Side-chain changes in a minibinder against a PqqD family protein

The target is a PqqD family protein from Alphaproteobacteria, possibly one domain of a longer chain. Its site is a mostly helical surface where nonpolar and aromatic side chains lie among charged ones.

Target sequence: MSPSASTHTPGPGRPVRLPIGKLPFVGVRRDGQLGFWVLPPQAEDADLRLAGRTYAAWFLLYAEVNGQAAARDLLDRIEREMPSRYARLDRAFLAEIGDRGYALSAA

Starting 72-residue minibinder: SRERYRREVIAFAREWGGEFGIPSDVVEAAVAEVLEEVDGLYNPRHPARQQFFSQEVILAVLRRNLREALRR

Structure prediction before any mutation:
């Protein structure tokens, strides 16, 4: 868990690792474990399609920063936790990332 | 107000660009680009929709600018 300390020289402007826990859909599940599709409560009149597209924008930025292997791994985790309580949001999310070349793992 | 909304958009882009480790020159180019679009997103009558649209636009612009920078 705690490998040898990095020998990477600290310097100004060096990119900070992307904190996966900062993503708006990462949180604590009802069983107390970390989840990768834990959606904030949505208001009754929420535009669920827009919310789904917005969460897709977060995923796509994560993918651009971390590369396709990390994105695939995260998407696999998301897929295993779907569906959420918000089916329309889930569909909008999947549609948007699918337009960008990310598809669910086939069953 | 519209001016406060613009400042919030700029602050969001800079904060999350930094959290994602995006180089500052890429972030600032994205800020300039987003500012050309934010007036059309301002919607004080529907603040939740304004927030989602703003995030969607900012994140897309950051991603595109990062992609272009990485291709160089």
């Amino acid at each position: 868990m705690s490998p040898s300390a990095s020998t990477h020289t600290p310097g100004p402007g060096r990119p900070v690792r992307l904190p996966i826990g900062k993503l708006p859909f990462v949180g604590v599940r009802r069983d107390g474990q970390l989840g990768f599709w834990v959606l904030p409560p949505q208001a009754e009149d929420a535009d669920l399609r827009l919310a789904g597209r917005t969460y897709a924008a977060w995923f796509l930025l994560y993918a651009e920063v971390n590369g396709q292997a990390a994105a695939r791994d995260l998407l696999d985790r998301i897929e295993r936790e779907m569906p959420s309580r918000y089916a329309r949001l889930d569909r909008a999310f999947l549609a948007e990332i699918g337009d960008r070349g990310y598809a669910l793992s086939a069953a | 107000s519209r001016e406060r909304y613009r400042r919030e958009v700029i602050a969001f882009a800079r904060e999350w660009g930094g959290e994602f480790g995006i180089p500052s020159d890429v972030v600032e180019a994205a800020v300039a680009e987003v500012l050309e679009e934010v007036d059309g997103l301002y919607n004080p009558r529907h603040p939740a929709r304004q927030q989602f649209f703003s995030q969607e636009v900012i994140l897309a612009v950051l991603r595109r600018n990062l992609r272009e920078a990485l291709r160089r």

At the start, binder helix 1 sets F12, W16 and F20 against target W58, while binder helix 3 runs along the site from target D47 to V65. Every structure and outcome described here is computed rather than measured. Each trial mutates the best design so far, called the baseline, and is compared with it.

Trial 1 makes the mutation L62H, and by the model the variant is far less likely to bind. Binder L62 rests against target L61, and the variant has no reliable pose. The more polar histidine probably suits this leucine-to-leucine contact poorly.

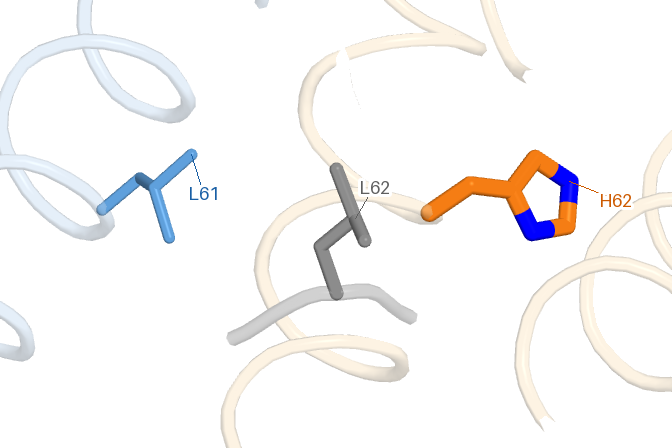
L62H overlaid on the baseline pose near target L61, with the old side chain gray, the new one orange and the target blue. The close-ups each come from a single predicted structure, whose polar contacts are dashed; the text counts only contacts that most of the models share.

Trial 2 combines F20D and F52I, which make predicted binding much less likely. Binder F20 lies among target L18, W58, L61, Y62 and V65, while binder F52 covers target L50, A51 and T54. The variant cannot be placed with confidence. A carboxylate among the nonpolar neighbours of binder position 20 is a plausible cause, although the two mutations are not separated.

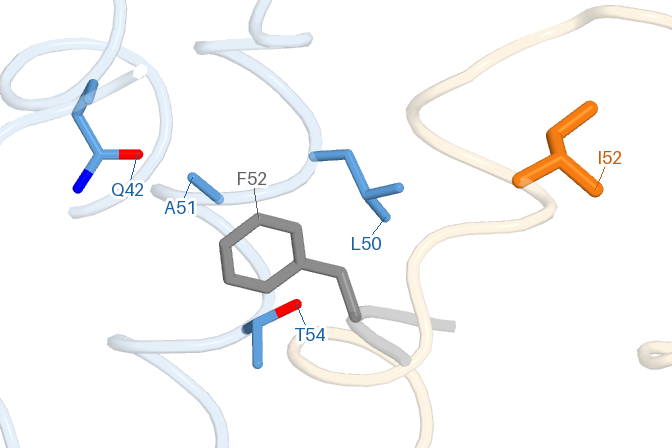
F52I overlaid on the baseline pose, with target Q42, L50, A51 and T54.

With F20V and R63Y, trial 3 is also far less likely to bind in the model. Valine shortens the reach of binder position 20, and tyrosine replaces a flexible, positive side chain lying along target L60, L61 and E64. Either could be costly, and no dependable pose shows which.

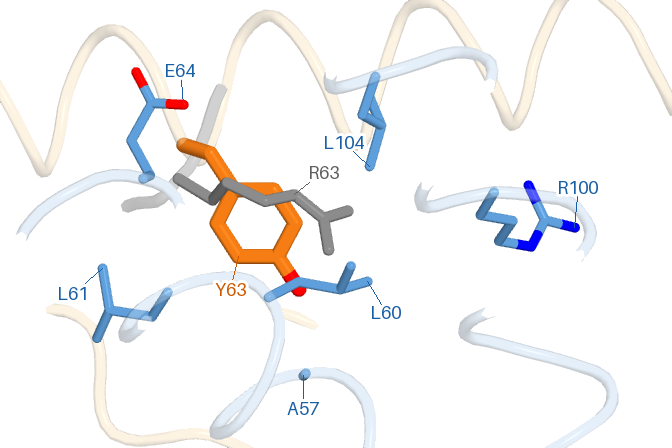
R63Y with target L60, L61, E64 and R100.

Trial 4 introduces F53R and E56R, and the computed likelihood of binding falls sharply. In the baseline, binder F53 touches target L50 and binder E56 forms a salt bridge with target R53. The new contacts are uncertain, but reversing the charge at binder position 56 would be expected to turn attraction into repulsion.

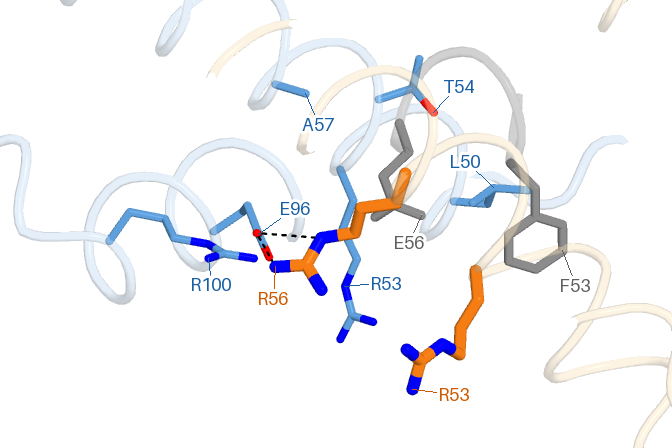
F53R and E56R with target L50, R53, T54 and A57.

Trial 5 pairs W16M with A60R and is more likely to bind, by the model. Binder M16 keeps the tryptophan's contact with target W58 but gives up target K22. Binder A60 has no steady partner, whereas the arginine approaches the like charges of target R53 and R100. Elsewhere, binder R63 gains a salt bridge to target E64, while binder F20 and Q55 lose packing against target W58 and T54, respectively. The bridge may help, but these mixed changes do not clearly explain the gain. Both mutations enter the baseline.

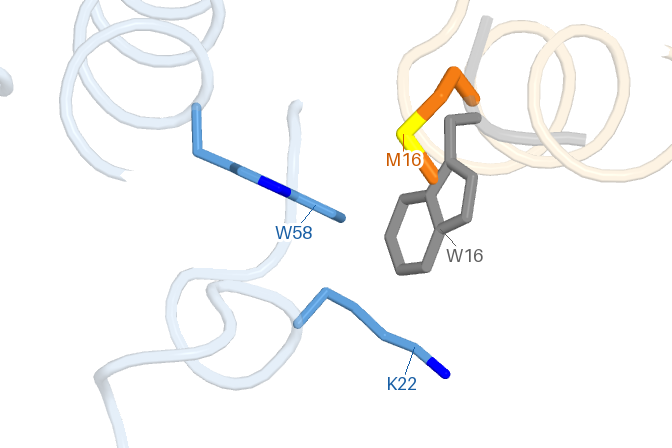
W16M with target K22 and W58.

In trial 6, F53W and R63E leave the design far less likely to bind in the prediction, with no trustworthy pose. Binder R63 pairs with target E64 and hydrogen-bonds to the backbone of target R100, so glutamate would put one acid beside another. The bulkier tryptophan next to target L50 may also contribute.

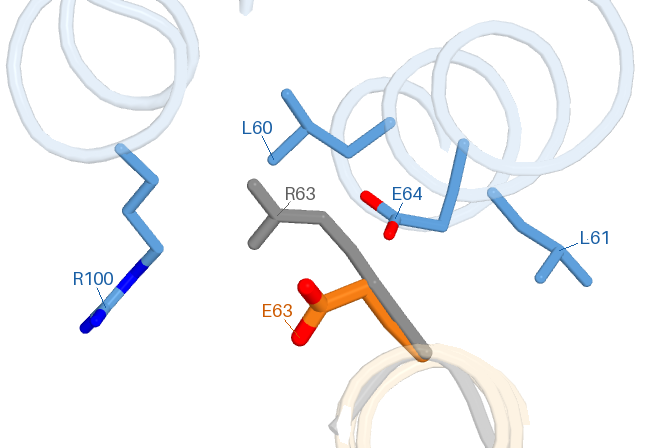
R63E overlaid on the baseline pose, with target L60, L61, E64 and R100.

Trial 7 tests R67L alone, and the model finds binding much less likely. Leucine still touches target E64 but cannot form the arginine's salt bridge. Binder R63 also loses its bridge to that glutamate, and binder E56 loses packing against target R53. This suggests that target E64 needs a charged partner as well as contact.

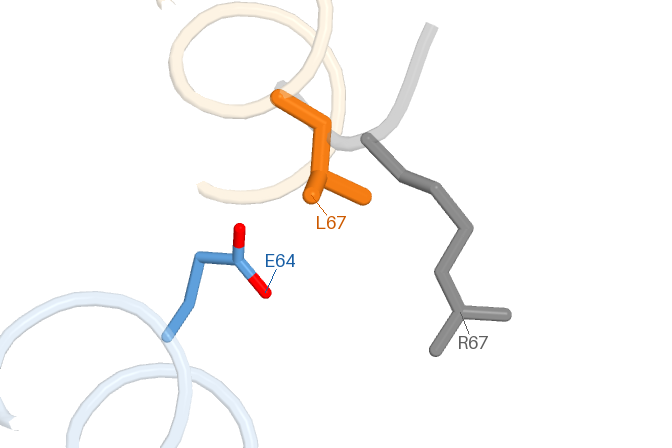
R67L with target E64.

R49Y and F52N, in trial 8, greatly lower the predicted chance of binding. Binder R49 forms a salt bridge with target D47, and binder F52 lies against target L50, A51, T54 and Y55. The variant's placement is unresolved, but losing the charge, the aromatic cover or both probably loosens this end of the interface.

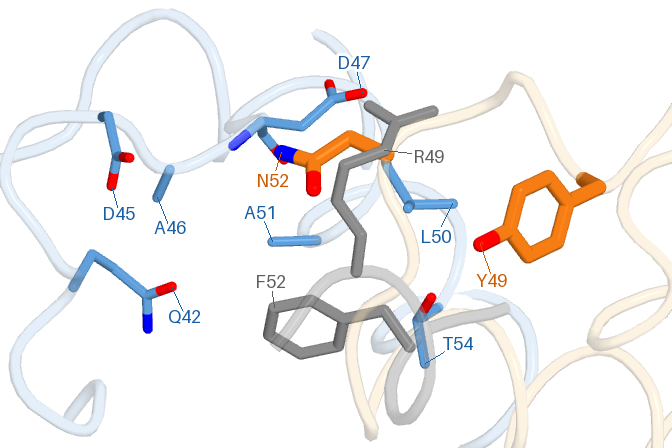
R49Y and F52N overlaid on the baseline pose, with target D47, L50, A51 and T54.

Trial 9 makes F53R by itself, giving a design that the model rates more likely to bind. The arginine keeps the contact with target L50, although it sits near the like charge of target R53, and binder R49 loses its bridge to target D47. These contacts do not account for the improvement. F53R is carried forward, and its result points to E56R as the likelier problem in trial 4, though the baselines differ.

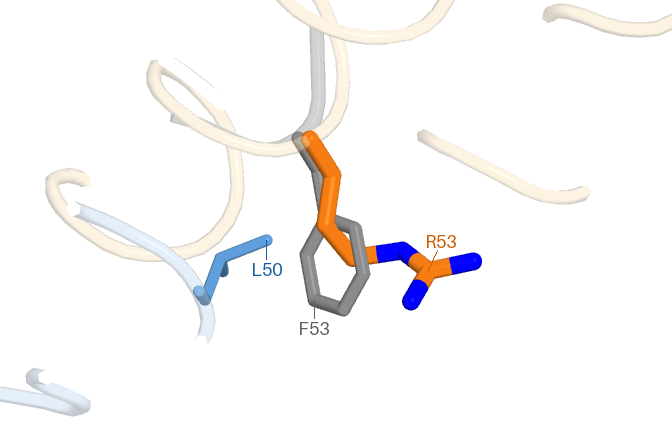
F53R with target L50.

The mutation in trial 10, L59K, makes modelled binding far less likely. Binder L59 sits against target A57 and W58 in the middle of the site, and no convincing pose emerges with lysine. Burying a charge on this nonpolar surface is the probable cost.

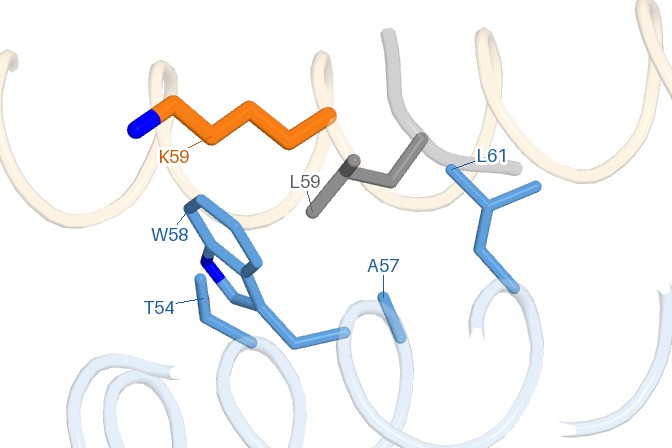
L59K overlaid on the baseline pose, with target T54, A57, W58 and L61.

Trial 11 carries R53W and L66K and is predicted to be much less likely to bind. In the baseline, binder R53 touches target L50 and binder L66 touches target E64. Lysine might seem a good match for that glutamate, but there is no reliable pose to examine. Tryptophan at binder position 53 also appears in trial 6, and neither trial isolates its effect.

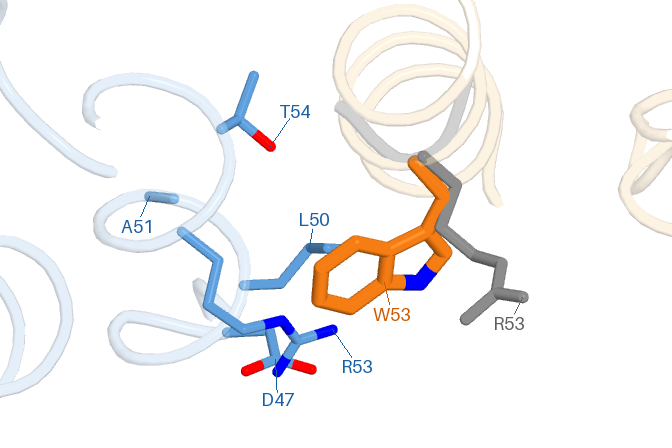
R53W overlaid on the baseline pose, with target D47, L50, R53 and T54.

For trial 12, F20A with R63K, binding is far less likely by the model, and the pose is uncertain. Alanine removes the ring that meets target L18, L61, Y62 and V65. Lysine keeps the positive charge facing target E64, so the missing ring is the more obvious suspect, although lysine may not reproduce arginine's reach and hydrogen bonding.

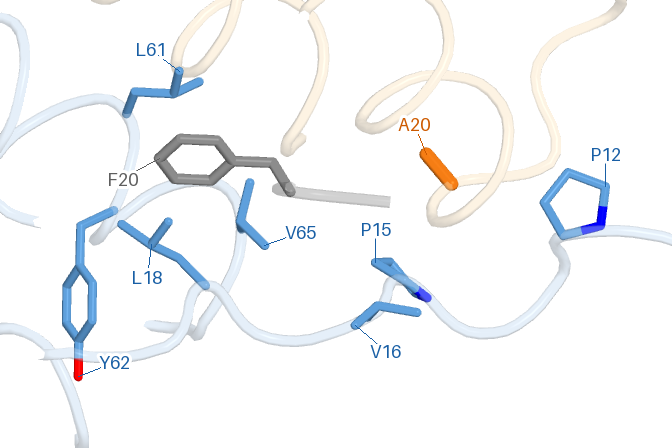
F20A overlaid on the baseline pose, with target L18, L61, Y62 and V65.

Trial 13 joins F20D to L59V, and the predicted likelihood of binding drops steeply. The model cannot settle on a pose. Aspartate would bring charge to the nonpolar patch around target L18 and L61, while the shorter, branched valine may fit target A57 and W58 less well and is less suited to a helix.

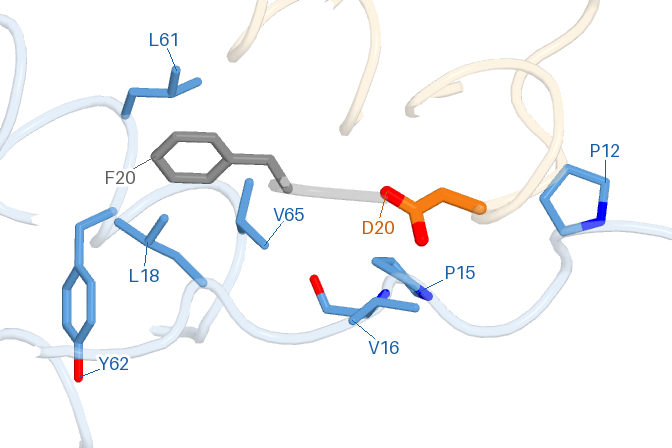
F20D overlaid on the baseline pose, with target L18, L61, Y62 and V65.

With F52D and E56I, trial 14 is about as likely to bind as the baseline, by the model. Binder D52 loses target A51 and Y55 but keeps target L50 and T54, adding a hydrogen bond to the threonine. Binder I56 gives up the salt bridge and lies against target L50, R53 and T54. The pose shifts, so that binder E19 pairs with target K22 and binder A48 meets target D45, while binder F20 leaves target V65 and binder L66 leaves target E64. Gains and losses appear to cancel, and the baseline stays as it is.

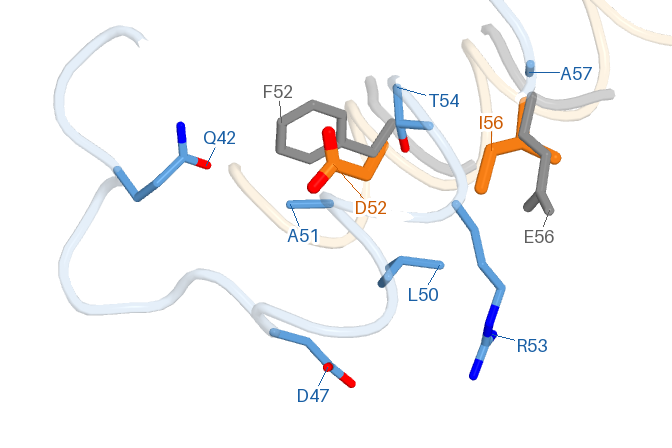
F52D and E56I with target L50, A51, R53 and T54.

Trial 15, E56K, is less likely to bind according to the model. Lysine lies along target L50, R53 and T54, but places a positive charge beside the arginine that the glutamate paired with. Binder R63 also loses its bridge to target E64. Since neutral isoleucine is tolerated alongside F52D, repulsion may matter more at binder position 56 than the missing ion pair.

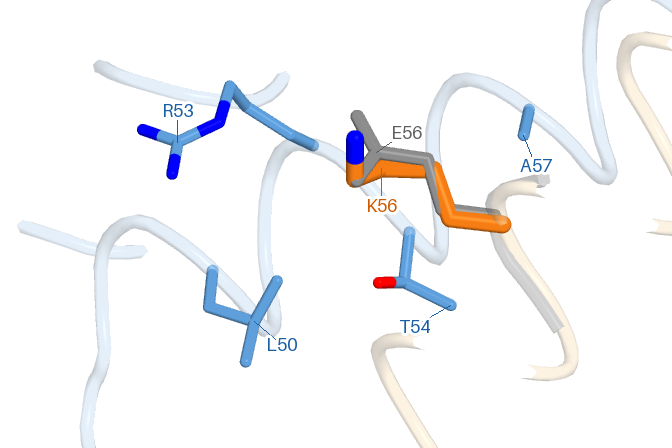
E56K with target L50, R53, T54 and A57.

In trial 16, V31I and L70R raise the modelled likelihood of binding. Binder L70 only grazes target E64, whereas arginine forms a salt bridge with it and a hydrogen bond to its backbone. Binder E19 and R49 gain bridges to target K22 and D47, respectively, and binder I22 gains contact with target L61. Binder position 31, in helix 2, has no steady target contact before or after. The arginine offers a plausible explanation, but an indirect effect of V31I cannot be excluded. Both mutations are kept.

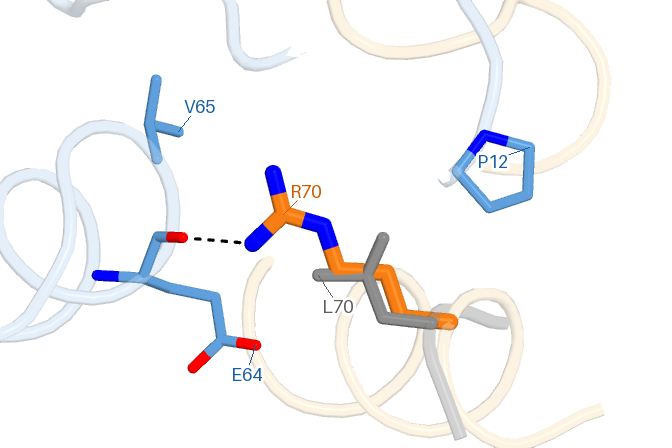
L70R with target P12, E64 and V65.

Trial 17 makes I22Y and R60K, and binding becomes less likely in the prediction. Binder I22, in a loop, rests on target L61, which tyrosine hardly reaches. Binder K60 preserves the salt bridge that the arginine now makes with target E96. Binder E15 and R49 gain bridges to target K22 and E44, respectively, but binder R49 leaves target L50. Lost packing may outweigh the added ion pairs, though neither mutation is tested alone.

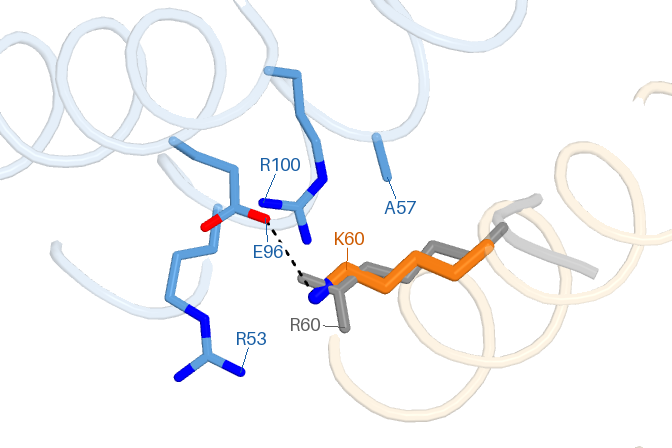
R60K with target R53, A57, E96 and R100.

The best design overall comes from trial 16 and carries W16M, V31I, F53R, A60R and L70R. By the model it is far more likely to bind than the start, and its interface is predicted with confidence.

Final sequence: SRERYRREVIAFAREMGGEFGIPSDVVEAAIAEVLEEVDGLYNPRHPARQQFRSQEVILRVLRRNLREARRR

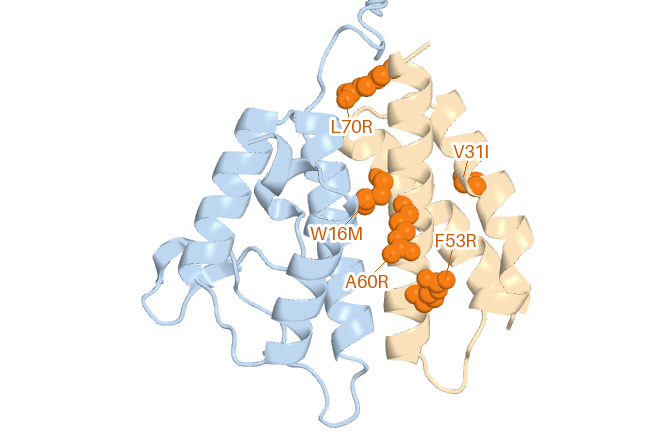
The final complex, with the target pale blue, the binder pale orange and side chains that differ from the start as orange spheres.

The predictions favor a binder with a nonpolar centre: phenylalanine at position 20 near target L18, leucine at 59 against target A57 and W58, leucine at 62, and probably isoleucine at 22 against target L61. Binder F12 and M16 also cover target W58 in the best design. Around this centre they favor arginines facing target E64, most clearly at binder position 67 and, from paired mutations, at 63 and 70. Arginine is also preferred to phenylalanine at binder position 53, and the best design pairs binder R49, E56 and R60 with target D47, R53 and E96, respectively. Binder F52 covers the surface around target L50 and T54, though aspartate is tolerated there together with I56. The predictions argue against polar or charged side chains at binder positions 59 and 62, small or acidic ones at 20 (tested only in pairs), a positive charge at 56, and loss of the positive charge at 67.